The target is methylated-DNA--protein-cysteine methyltransferase from Shewanella.

Target sequence: MSTTELILGNNPVAMASKSLATATGTLWLTASEKGLCSLRPIAPEKAYPAIETAAFAEAERWLQLAAEQLAQYFAGERQQFSVPLAPQGTAFQQAVWQQLLQIPFGQTASYGELAASMGKPTAARAVGAANGANKIAIIIPCHRVIGKQGSLTGYAWGLKMKQQLLTIEQS

Starting binder, a 66-residue minibinder: SPPRFRHIIIPVANMSPEQKKRLEKLEKRAKRLGVEVELLKSKKMSKKAMDLVLDSVEKAFDELEQ

Predicted complex (target, then binder):
């Protein structure tokens, strides 16, 4: 499948973790058997020891797939992801994250445009909060949300990283 | 128990001798930290990008040692 799927509802907690070195910094990934749970530039506080179960093996497979796709993205070889995404979150958060996935590589949207596309045009602040709560950086493209005048308006992981990702996507 | 063990994937391309030496030092450091290293062959990566990758590994290890 050439496009990733966001798994909605009550997702399981992560059971495995890996990290990936990139030109923008080291990224930490966690996964469950359903898919990628988080992708952050900050190491998880919890350890994820290996377990000999089919579920753990499947989680490890998702981590490996995500890491390979991210390496391709940073190399300019990939614009779309196919690893399944199973982040925990409220129904509203997951709805916002699903709308973020519709913003194509190399394009941007405002919080107001996202709120309108969800049928909630007056909810831009709540949409912004959910965007900032994104657990899967890059693949759920919260960095593609900018201010009306094209201004960089906050990013959970700092404006430098946001600029770097947007620059990759313009090349 | 190894609950703090980490696994890092490092994308690599054709490296200069200096970059290979940096990687070797980082692999030794990873062993001391209990971090498993996996090298992922990248089809294209500039020399500057490879330096930045290695820098990010060093920073991550610095943070682990704090």
């Amino acid at each position: 499948m050439s496009t990733t799927e966001l798994i909605l509802g009550n997702n399981p907690v992560a059971m495995a973790s890996k990290s990936l070195a990139t030109a923008t910094g080291t990224l930490w990934l966690t996964a469950s058997e359903k898919g990628l749970c988080s992708l952050r530039p900050i190491a998880p506080e919890k350890a994820y020891p290996a377990i000999e179960t089919a579920a753990f093996a499947e989680a490890e497979r998702w981590l490996q797939l995500a890491a390979e796709q991210l390496a391709q993205y940073f190399a300019g070889e990939r614009q779309q992801f196919s690893v399944p995404l199973a982040p925990q979150g409220t129904a509203f958060q997951q709805a916002v994250w699903q709308q973020l996935l519709q913003i194509p590589f190399g394009q941007t949207a405002s919080y107001g445009e996202l709120a309108a596309s969800m049928g909630k045009p007056t909810a831009a602040r709540a949409v912004g909060a959910a965007n900032g709560a994104n657990k899967i950086a890059i693949i759920i493209p919260c960095h593609r949300v900018i201010g009306k005048q094209g201004s960089l308006t906050g990013y959970a992981w700092g404006l430098k990283m946001k600029q770097q990702l947007l620059t990759i996507e313009q090349s | 128990s190894p609950p703090r063990f980490r696994h890092i994937i490092i994308p690599v391309a054709n490296m200069s001798p200096e970059q290979k030496k940096r990687l070797e030092k980082l692999e030794k450091r990873a062993k001391r930290l209990g971090v498993e290293v996996e090298l992922l062959k990248s089809k294209k990566m500039s020399k500057k990008a490879m330096d930045l990758v290695l820098d990010s590994v060093e920073k991550a290890f610095d943070e682990l040692e704090q």

All structures and effects on binding described here are computed, and none has been tested by experiment.

## Variant 1: position 42

With S to L at position 42, in a binder loop, predicted recognition of the target improves over the starting design. The serine only grazes target A75, whereas leucine rests against A71 on the same helix, probably giving that small nonpolar side chain better cover. Elsewhere, binder E38 gains a salt bridge to target K18, while binder I8 and A60 ease away from target S19 and T26, respectively. This variant becomes the working design.

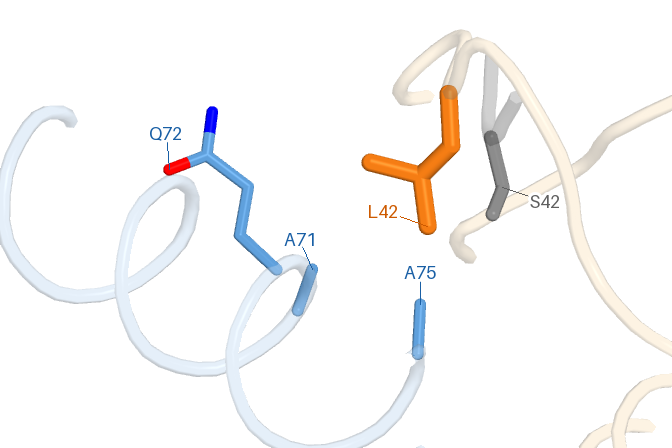
S to L at position 42, with the old side chain gray, the new one orange, and target A71, Q72 and A75 blue. The close-ups each come from a single predicted structure, whose polar contacts are dashed; the text follows the consensus of the predictions, so the two can differ.

## Variant 2: positions 5, 40 and 56

Introducing F to Q at position 5, L to N at position 40 and S to Y at position 56 sharply lowers predicted affinity. Binder loop residue Q5 keeps contact with target W28 and hydrogen-bonds to S19, and N40, on the binder's second strand, still meets target E68. Y56, on its second helix, spreads across target A23, T24 and G25. Bulk against that loop or lost hydrophobic surface could be responsible, but the effects cannot be separated. None is kept.

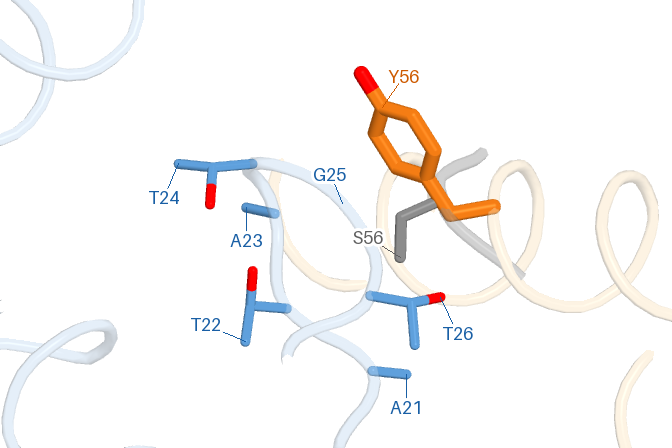
S to Y at position 56, beside target residues A21 through T26.

## Variant 3: positions 4, 38 and 60

The modeled complex suggests that R to K at position 4, E to A at position 38 and A to I at position 60 together leave binding about unchanged. On the binder's second strand, A38 gives up the salt bridge to target K18 and the hydrogen bond to Q64, and binder H7 also loses K18. In exchange, binder K4 reaches target A47 and binder I60 meets target W28. The gains may offset the losses, and the working design stays.

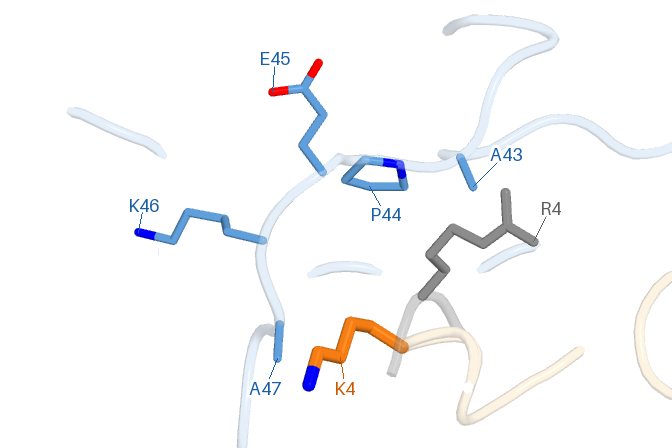
R to K at position 4, with target residues A43 through A47.

## Variant 4: positions 8, 57 and 60

With I to L at position 8, V to A at position 57 and A to V at position 60, engagement is predicted to strengthen. On the binder's first strand, L8 lies across target S19, L20 and A21, a stretch that isoleucine only skimmed. On the second helix, V60 fits against target T26 and W28, while A57 stays in light contact. Binder V53 also settles onto target A21, and binder S56 gains a hydrogen bond to the target G25 backbone. Strand and helix appear to seat better together, though no single substitution can take the credit. All three are carried forward.

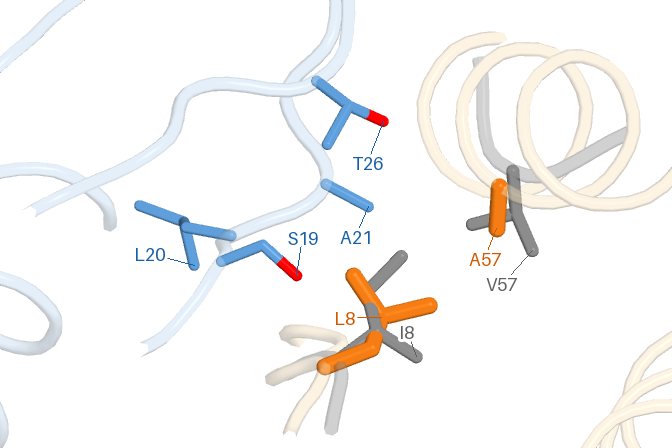
I to L at position 8 and V to A at position 57, with target S19, L20, A21 and T26.

## Variant 5: positions 8, 11 and 51

For this binder, L to I at position 8, P to V at position 11 and D to E at position 51 are predicted to hinder binding severely. I8 withdraws from the target strand, and V11, also on the binder's first strand, keeps target A71 but loses L20. Position 51 has no lasting contact either way. Binder S56 loses its hydrogen bonds to target T22, G25 and T26, suggesting that a poorer strand fit also unsettles the helix. The variant is dropped.

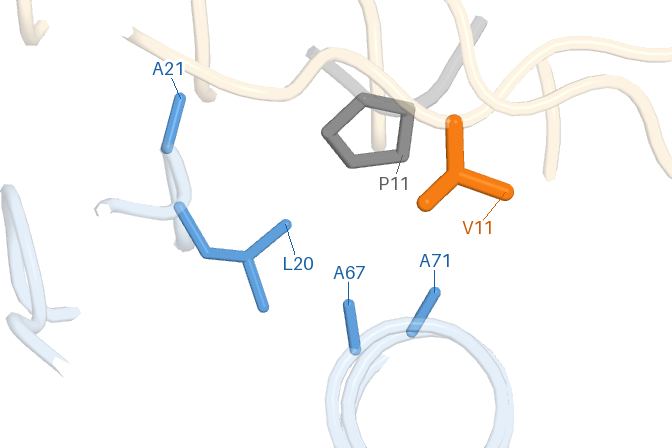
P to V at position 11, with target L20, A21, A67 and A71.

## Variant 6: position 2

P to I at position 2 has little computed effect on target engagement. In the binder's N-terminal loop, proline makes no persistent contact and isoleucine merely brushes target A47. A new hydrogen bond from binder R4 to the target P44 backbone brings no evident benefit, so P2 stays.

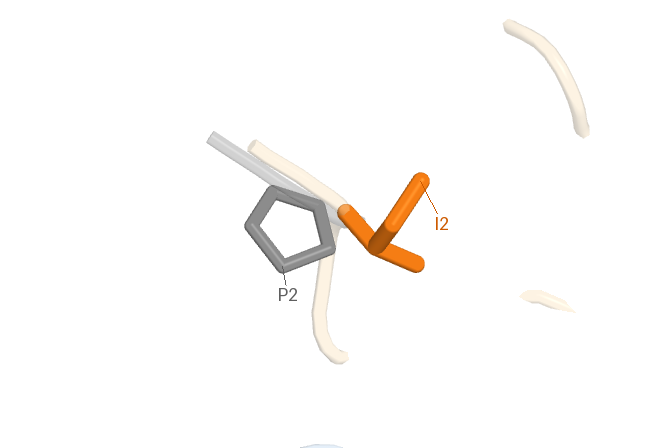
P to I at position 2, with no target residue near enough to draw.

## Variant 7: position 33

In the variant with L to I at position 33, predicted recognition is about equal to that of the working design. The site is on the binder's first helix, and neither side chain engages the target, which probably explains the indifference. L33 is retained.

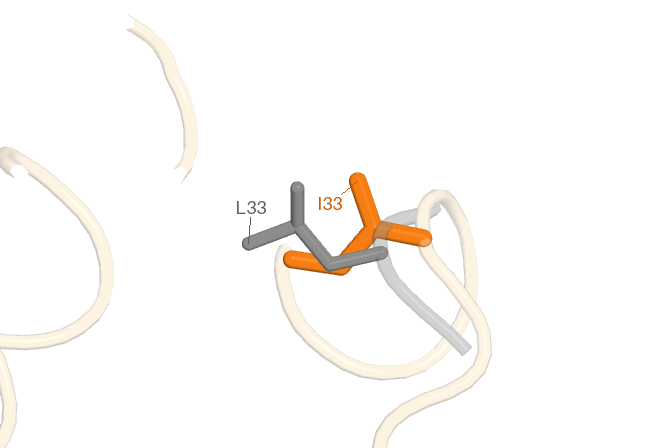
L to I at position 33, with no target residue within drawing range.

## Variant 8: position 49

Introducing A to E at position 49 keeps predicted affinity roughly level. Alanine, on the binder's second helix, has no stable target contact, and glutamate only just reaches target F74 and A75. A charge seems tolerable at this rim, presumably because it can stay in water. The substitution is not adopted.

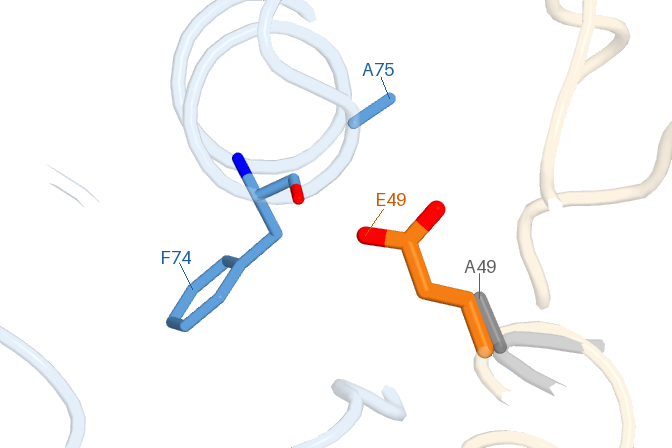
A to E at position 49, near target F74 and A75.

## Variant 9: position 56

The model suggests that S to M at position 56 greatly loosens binding. Binder S56 hydrogen-bonds through its hydroxyl to the backbone of target T22 and G25, and through its own backbone to target T26. Methionine still touches G25 but makes none of these bonds. As this is a lone substitution, it is good evidence that the target loop favors a small polar partner for its exposed backbone. S56 stays.

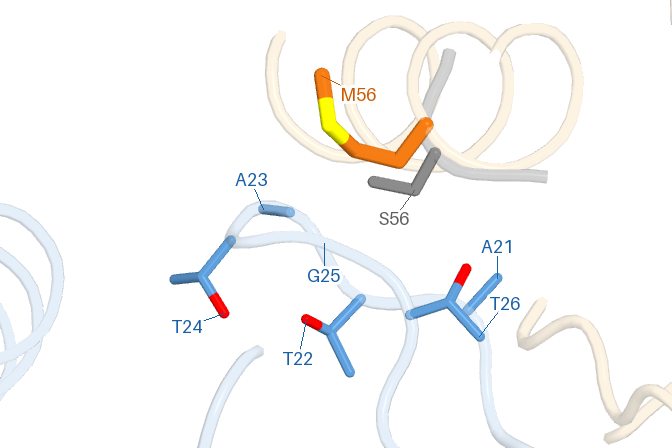
S to M at position 56, against target residues A21 through T26.

## Variant 10: positions 9, 38 and 52

With I to Y at position 9, E to Q at position 38 and L to N at position 52, engagement is expected to remain about steady. Y9, on the binder's first strand, preserves backbone pairing with target S19 and A21 and extends to Q64 and A67. Binder L40 and L42 also pick up target A67 and Q72, respectively. These additions may compensate for binder Q38, which loses the salt bridge and hydrogen bond of glutamate. Binder N52 still meets target A23. Nothing is carried forward.

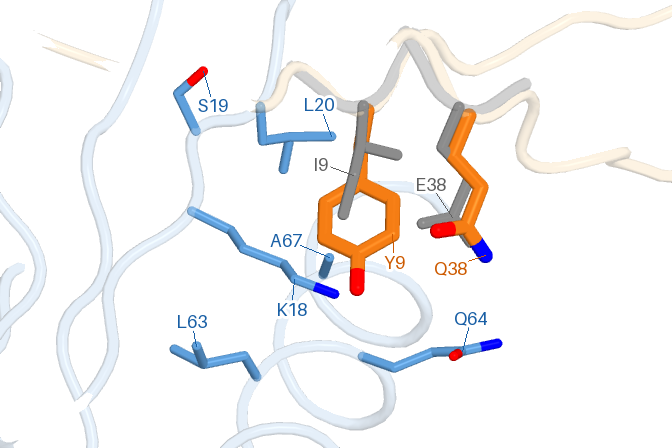
I to Y at position 9 and E to Q at position 38, with target K18, S19, L20, L63, Q64 and A67.

## Variant 11: position 57

A to I at position 57 is predicted to hinder binding. The larger helix residue makes firmer contact with target A21, and binder F5 gains target S19. However, binder P11 leaves target L20 and A71, and binder E38 loses its salt bridge to target K18. The added bulk may act as a wedge, improving a local contact at the expense of the wider fit. A57 is kept.

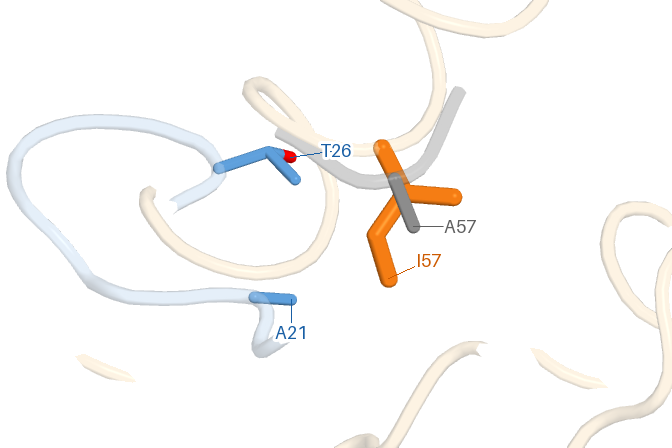
A to I at position 57, with target A21 and T26.

## Variant 12: position 4

After R to V at position 4, computed engagement is comparable to that of the working design. The binder loop trades a hydrogen bond to the target E45 backbone for nonpolar contact with target P44. The two may be of similar, modest value, and R4 remains.

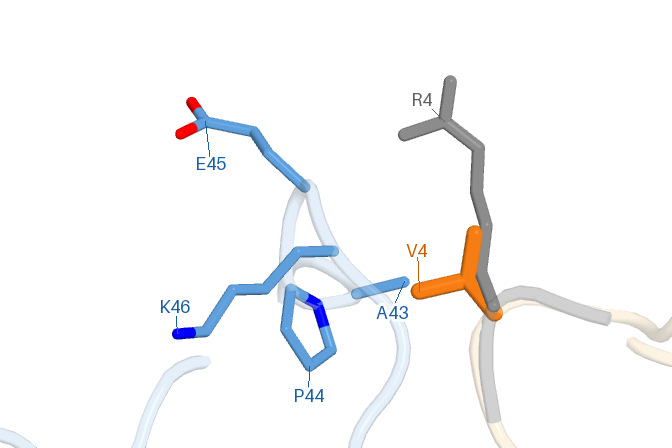
R to V at position 4, beside target residues A43 through K46.

## Variant 13: positions 8, 40 and 52

With L to W at position 8, L to A at position 40 and L to I at position 52, predicted recognition is far poorer. W8 reaches target T26, but the binder shifts: A40 moves from target E68 to Q64, and I52 from target A23 to A75. Backbone hydrogen bonds from binder H7 to target S19 and from binder I9 to target A21 are lost, and binder E38 approaches the like charge of target E60. Tryptophan may pry the strands apart, although the other substitutions could contribute. The working design stands.

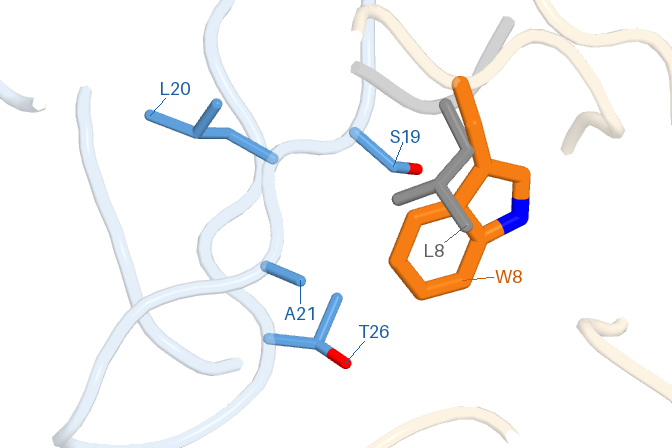
L to W at position 8, with target S19, L20, A21 and T26.

## Variant 14: positions 8, 9 and 11

Introducing L to Y at position 8, I to W at position 9 and P to Y at position 11 lowers predicted affinity steeply. These first-strand aromatics all add contacts: Y8 hydrogen-bonds to target T26, W9 reaches target L63, Q64 and A67, and Y11 bonds to the target backbone at A67 and A71. Yet on the binder's second strand, E38 lets go of target K18 and Q64, and L40 of target E68. The rings plausibly hold that strand off the surface. None is kept.

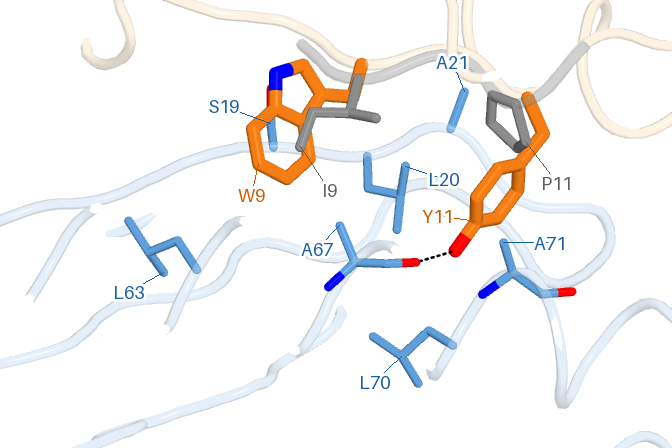
I to W at position 9 and P to Y at position 11, with target S19, L20, A21, L63, A67, L70 and A71.

## Variant 15: position 53

Modeling suggests that V to E at position 53 loosens binding drastically. Valine, on the binder's second helix, sits against target A21 and T22. With glutamate the binder cannot be placed reliably, so there are no new contacts to interpret. The cost of burying an unpaired charge is a reasonable guess at the cause. V53 stays.

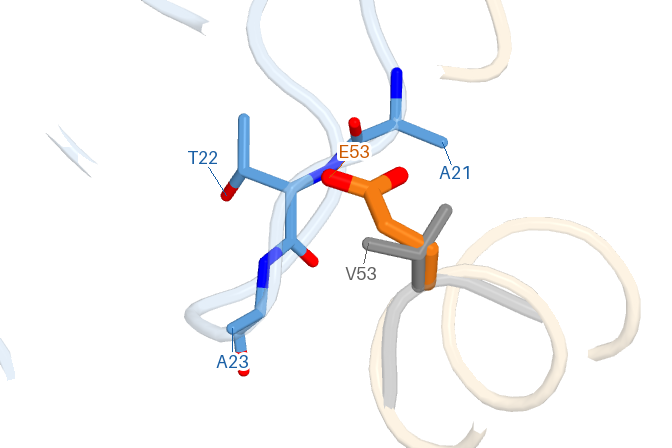
V to E at position 53, laid onto the working design's pose, with target A21, T22 and A23.

## Variant 16: positions 4, 11 and 56

With R to M at position 4, P to F at position 11 and S to M at position 56, engagement is expected to fall away sharply. The model finds no trustworthy arrangement, so the fate of the old contacts, including those of binder P11 with target L20 and A71, is unknown. M56 is already very damaging alone and may explain much of the loss, while the share of the others is unresolved. The variant is set aside.

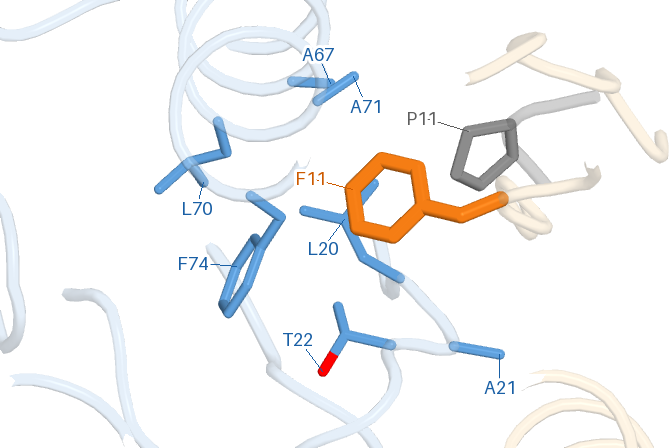
P to F at position 11, with target L20, A21, T22, A67, L70, A71 and F74.

## Variant 17: positions 9, 42 and 52

Together, I to V at position 9, L to M at position 42 and L to W at position 52 are predicted to hinder binding greatly. Binder V9 keeps its strand pairing and its contacts with target K18 and L20, M42 touches target Q72 as well as A71, and W52 still lies on target A23. These contacts do not explain the loss. The working design is unchanged.

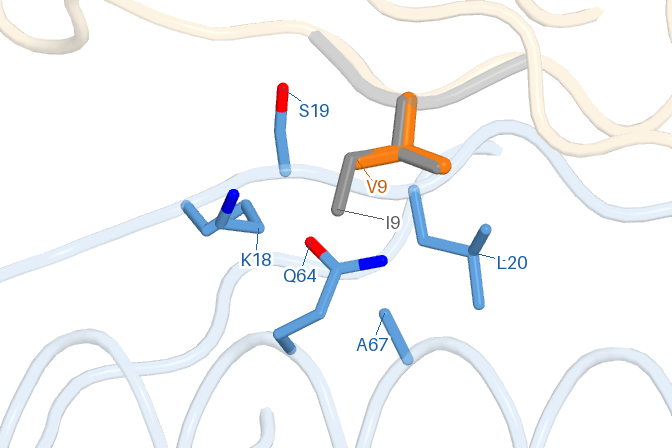
I to V at position 9, with target K18, S19, L20, Q64 and A67.

## Variant 18: position 5

F to I at position 5 leaves computed engagement much as it was. This binder loop residue exchanges contact with target W28 for contact with S19. The aromatic pairing appears dispensable, perhaps because binder V60 also covers W28. F5 is retained.

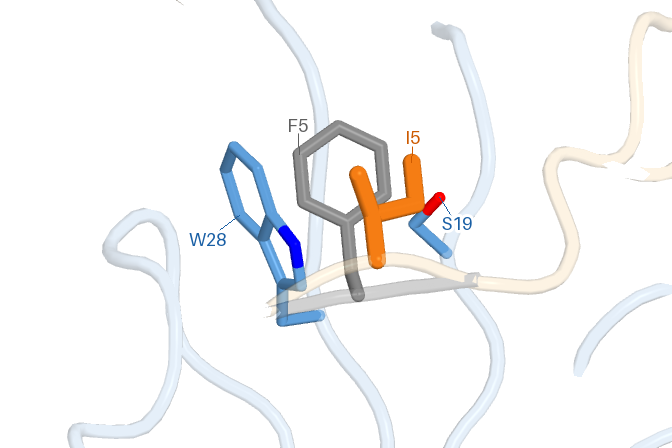
F to I at position 5, with target S19 and W28.

## Variant 19: position 38

In the variant with E to A at position 38, predicted recognition is poorer than in the working design. Alanine can form neither the salt bridge to target K18 nor the hydrogen bond to Q64. Seen in isolation, the glutamate appears useful, which supports the idea that accompanying substitutions masked its loss in variants 3 and 10. E38 is kept.

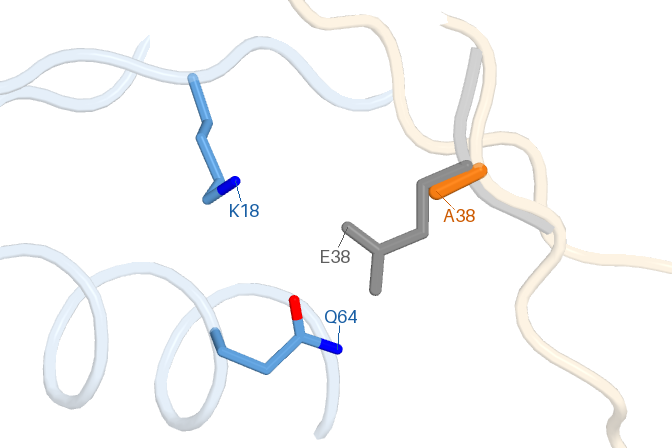
E to A at position 38, with target K18 and Q64.

## The final design and what the target favors

The best design overall is variant 4, which carries S to L at position 42, I to L at position 8, V to A at position 57 and A to V at position 60. It is predicted to bind better than the starting design, and its interface is modeled with confidence.

Final sequence: SPPRFRHLIIPVANMSPEQKKRLEKLEKRAKRLGVEVELLKLKKMSKKAMDLVLDSAEKVFDELEQ

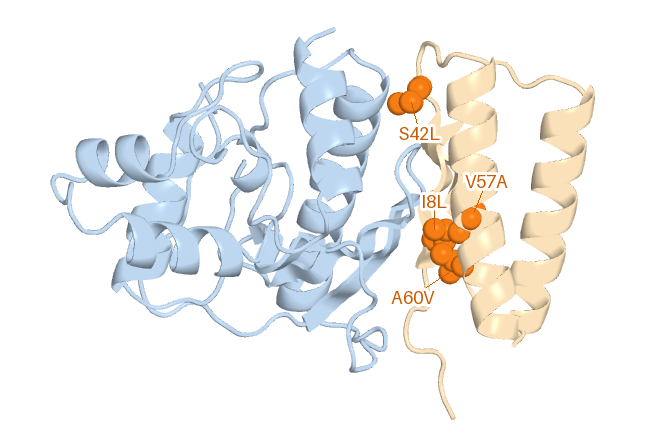
The whole final complex, with the target pale blue, the binder pale orange and the side chains that differ from the start as orange spheres.

The predictions favor a binder whose first strand pairs, through the backbone of H7 and I9, with target S19 and A21. Moderately sized nonpolar side chains suit this strand, with leucine at 8, isoleucine at 9 and proline at 11 in the best design, although tyrosine at 9 is tolerated in one combination. Alongside it, they favor glutamate at 38 for target K18 and Q64, and leucine at 42 for target A71. Binder L40 and L52 cover target E68 and A23, but neither is tested alone.

On the binder's second helix, the models prefer nonpolar V53 against target A21 and T22, a small hydroxyl at 56 to bond with the target loop's backbone, and little bulk at 57. Valine at 60, over target T26 and W28, belongs to the favored combination. Binder positions 2, 4, 5, 33 and 49 each accept a single substitution with little predicted effect.

The predictions argue against a negative charge at 53, large side chains at 56 or 57, uncompensated removal of E38, and crowding the first strand with aromatics. On this target, an added contact seems worthwhile only if the strand pairing and the surrounding fit survive it.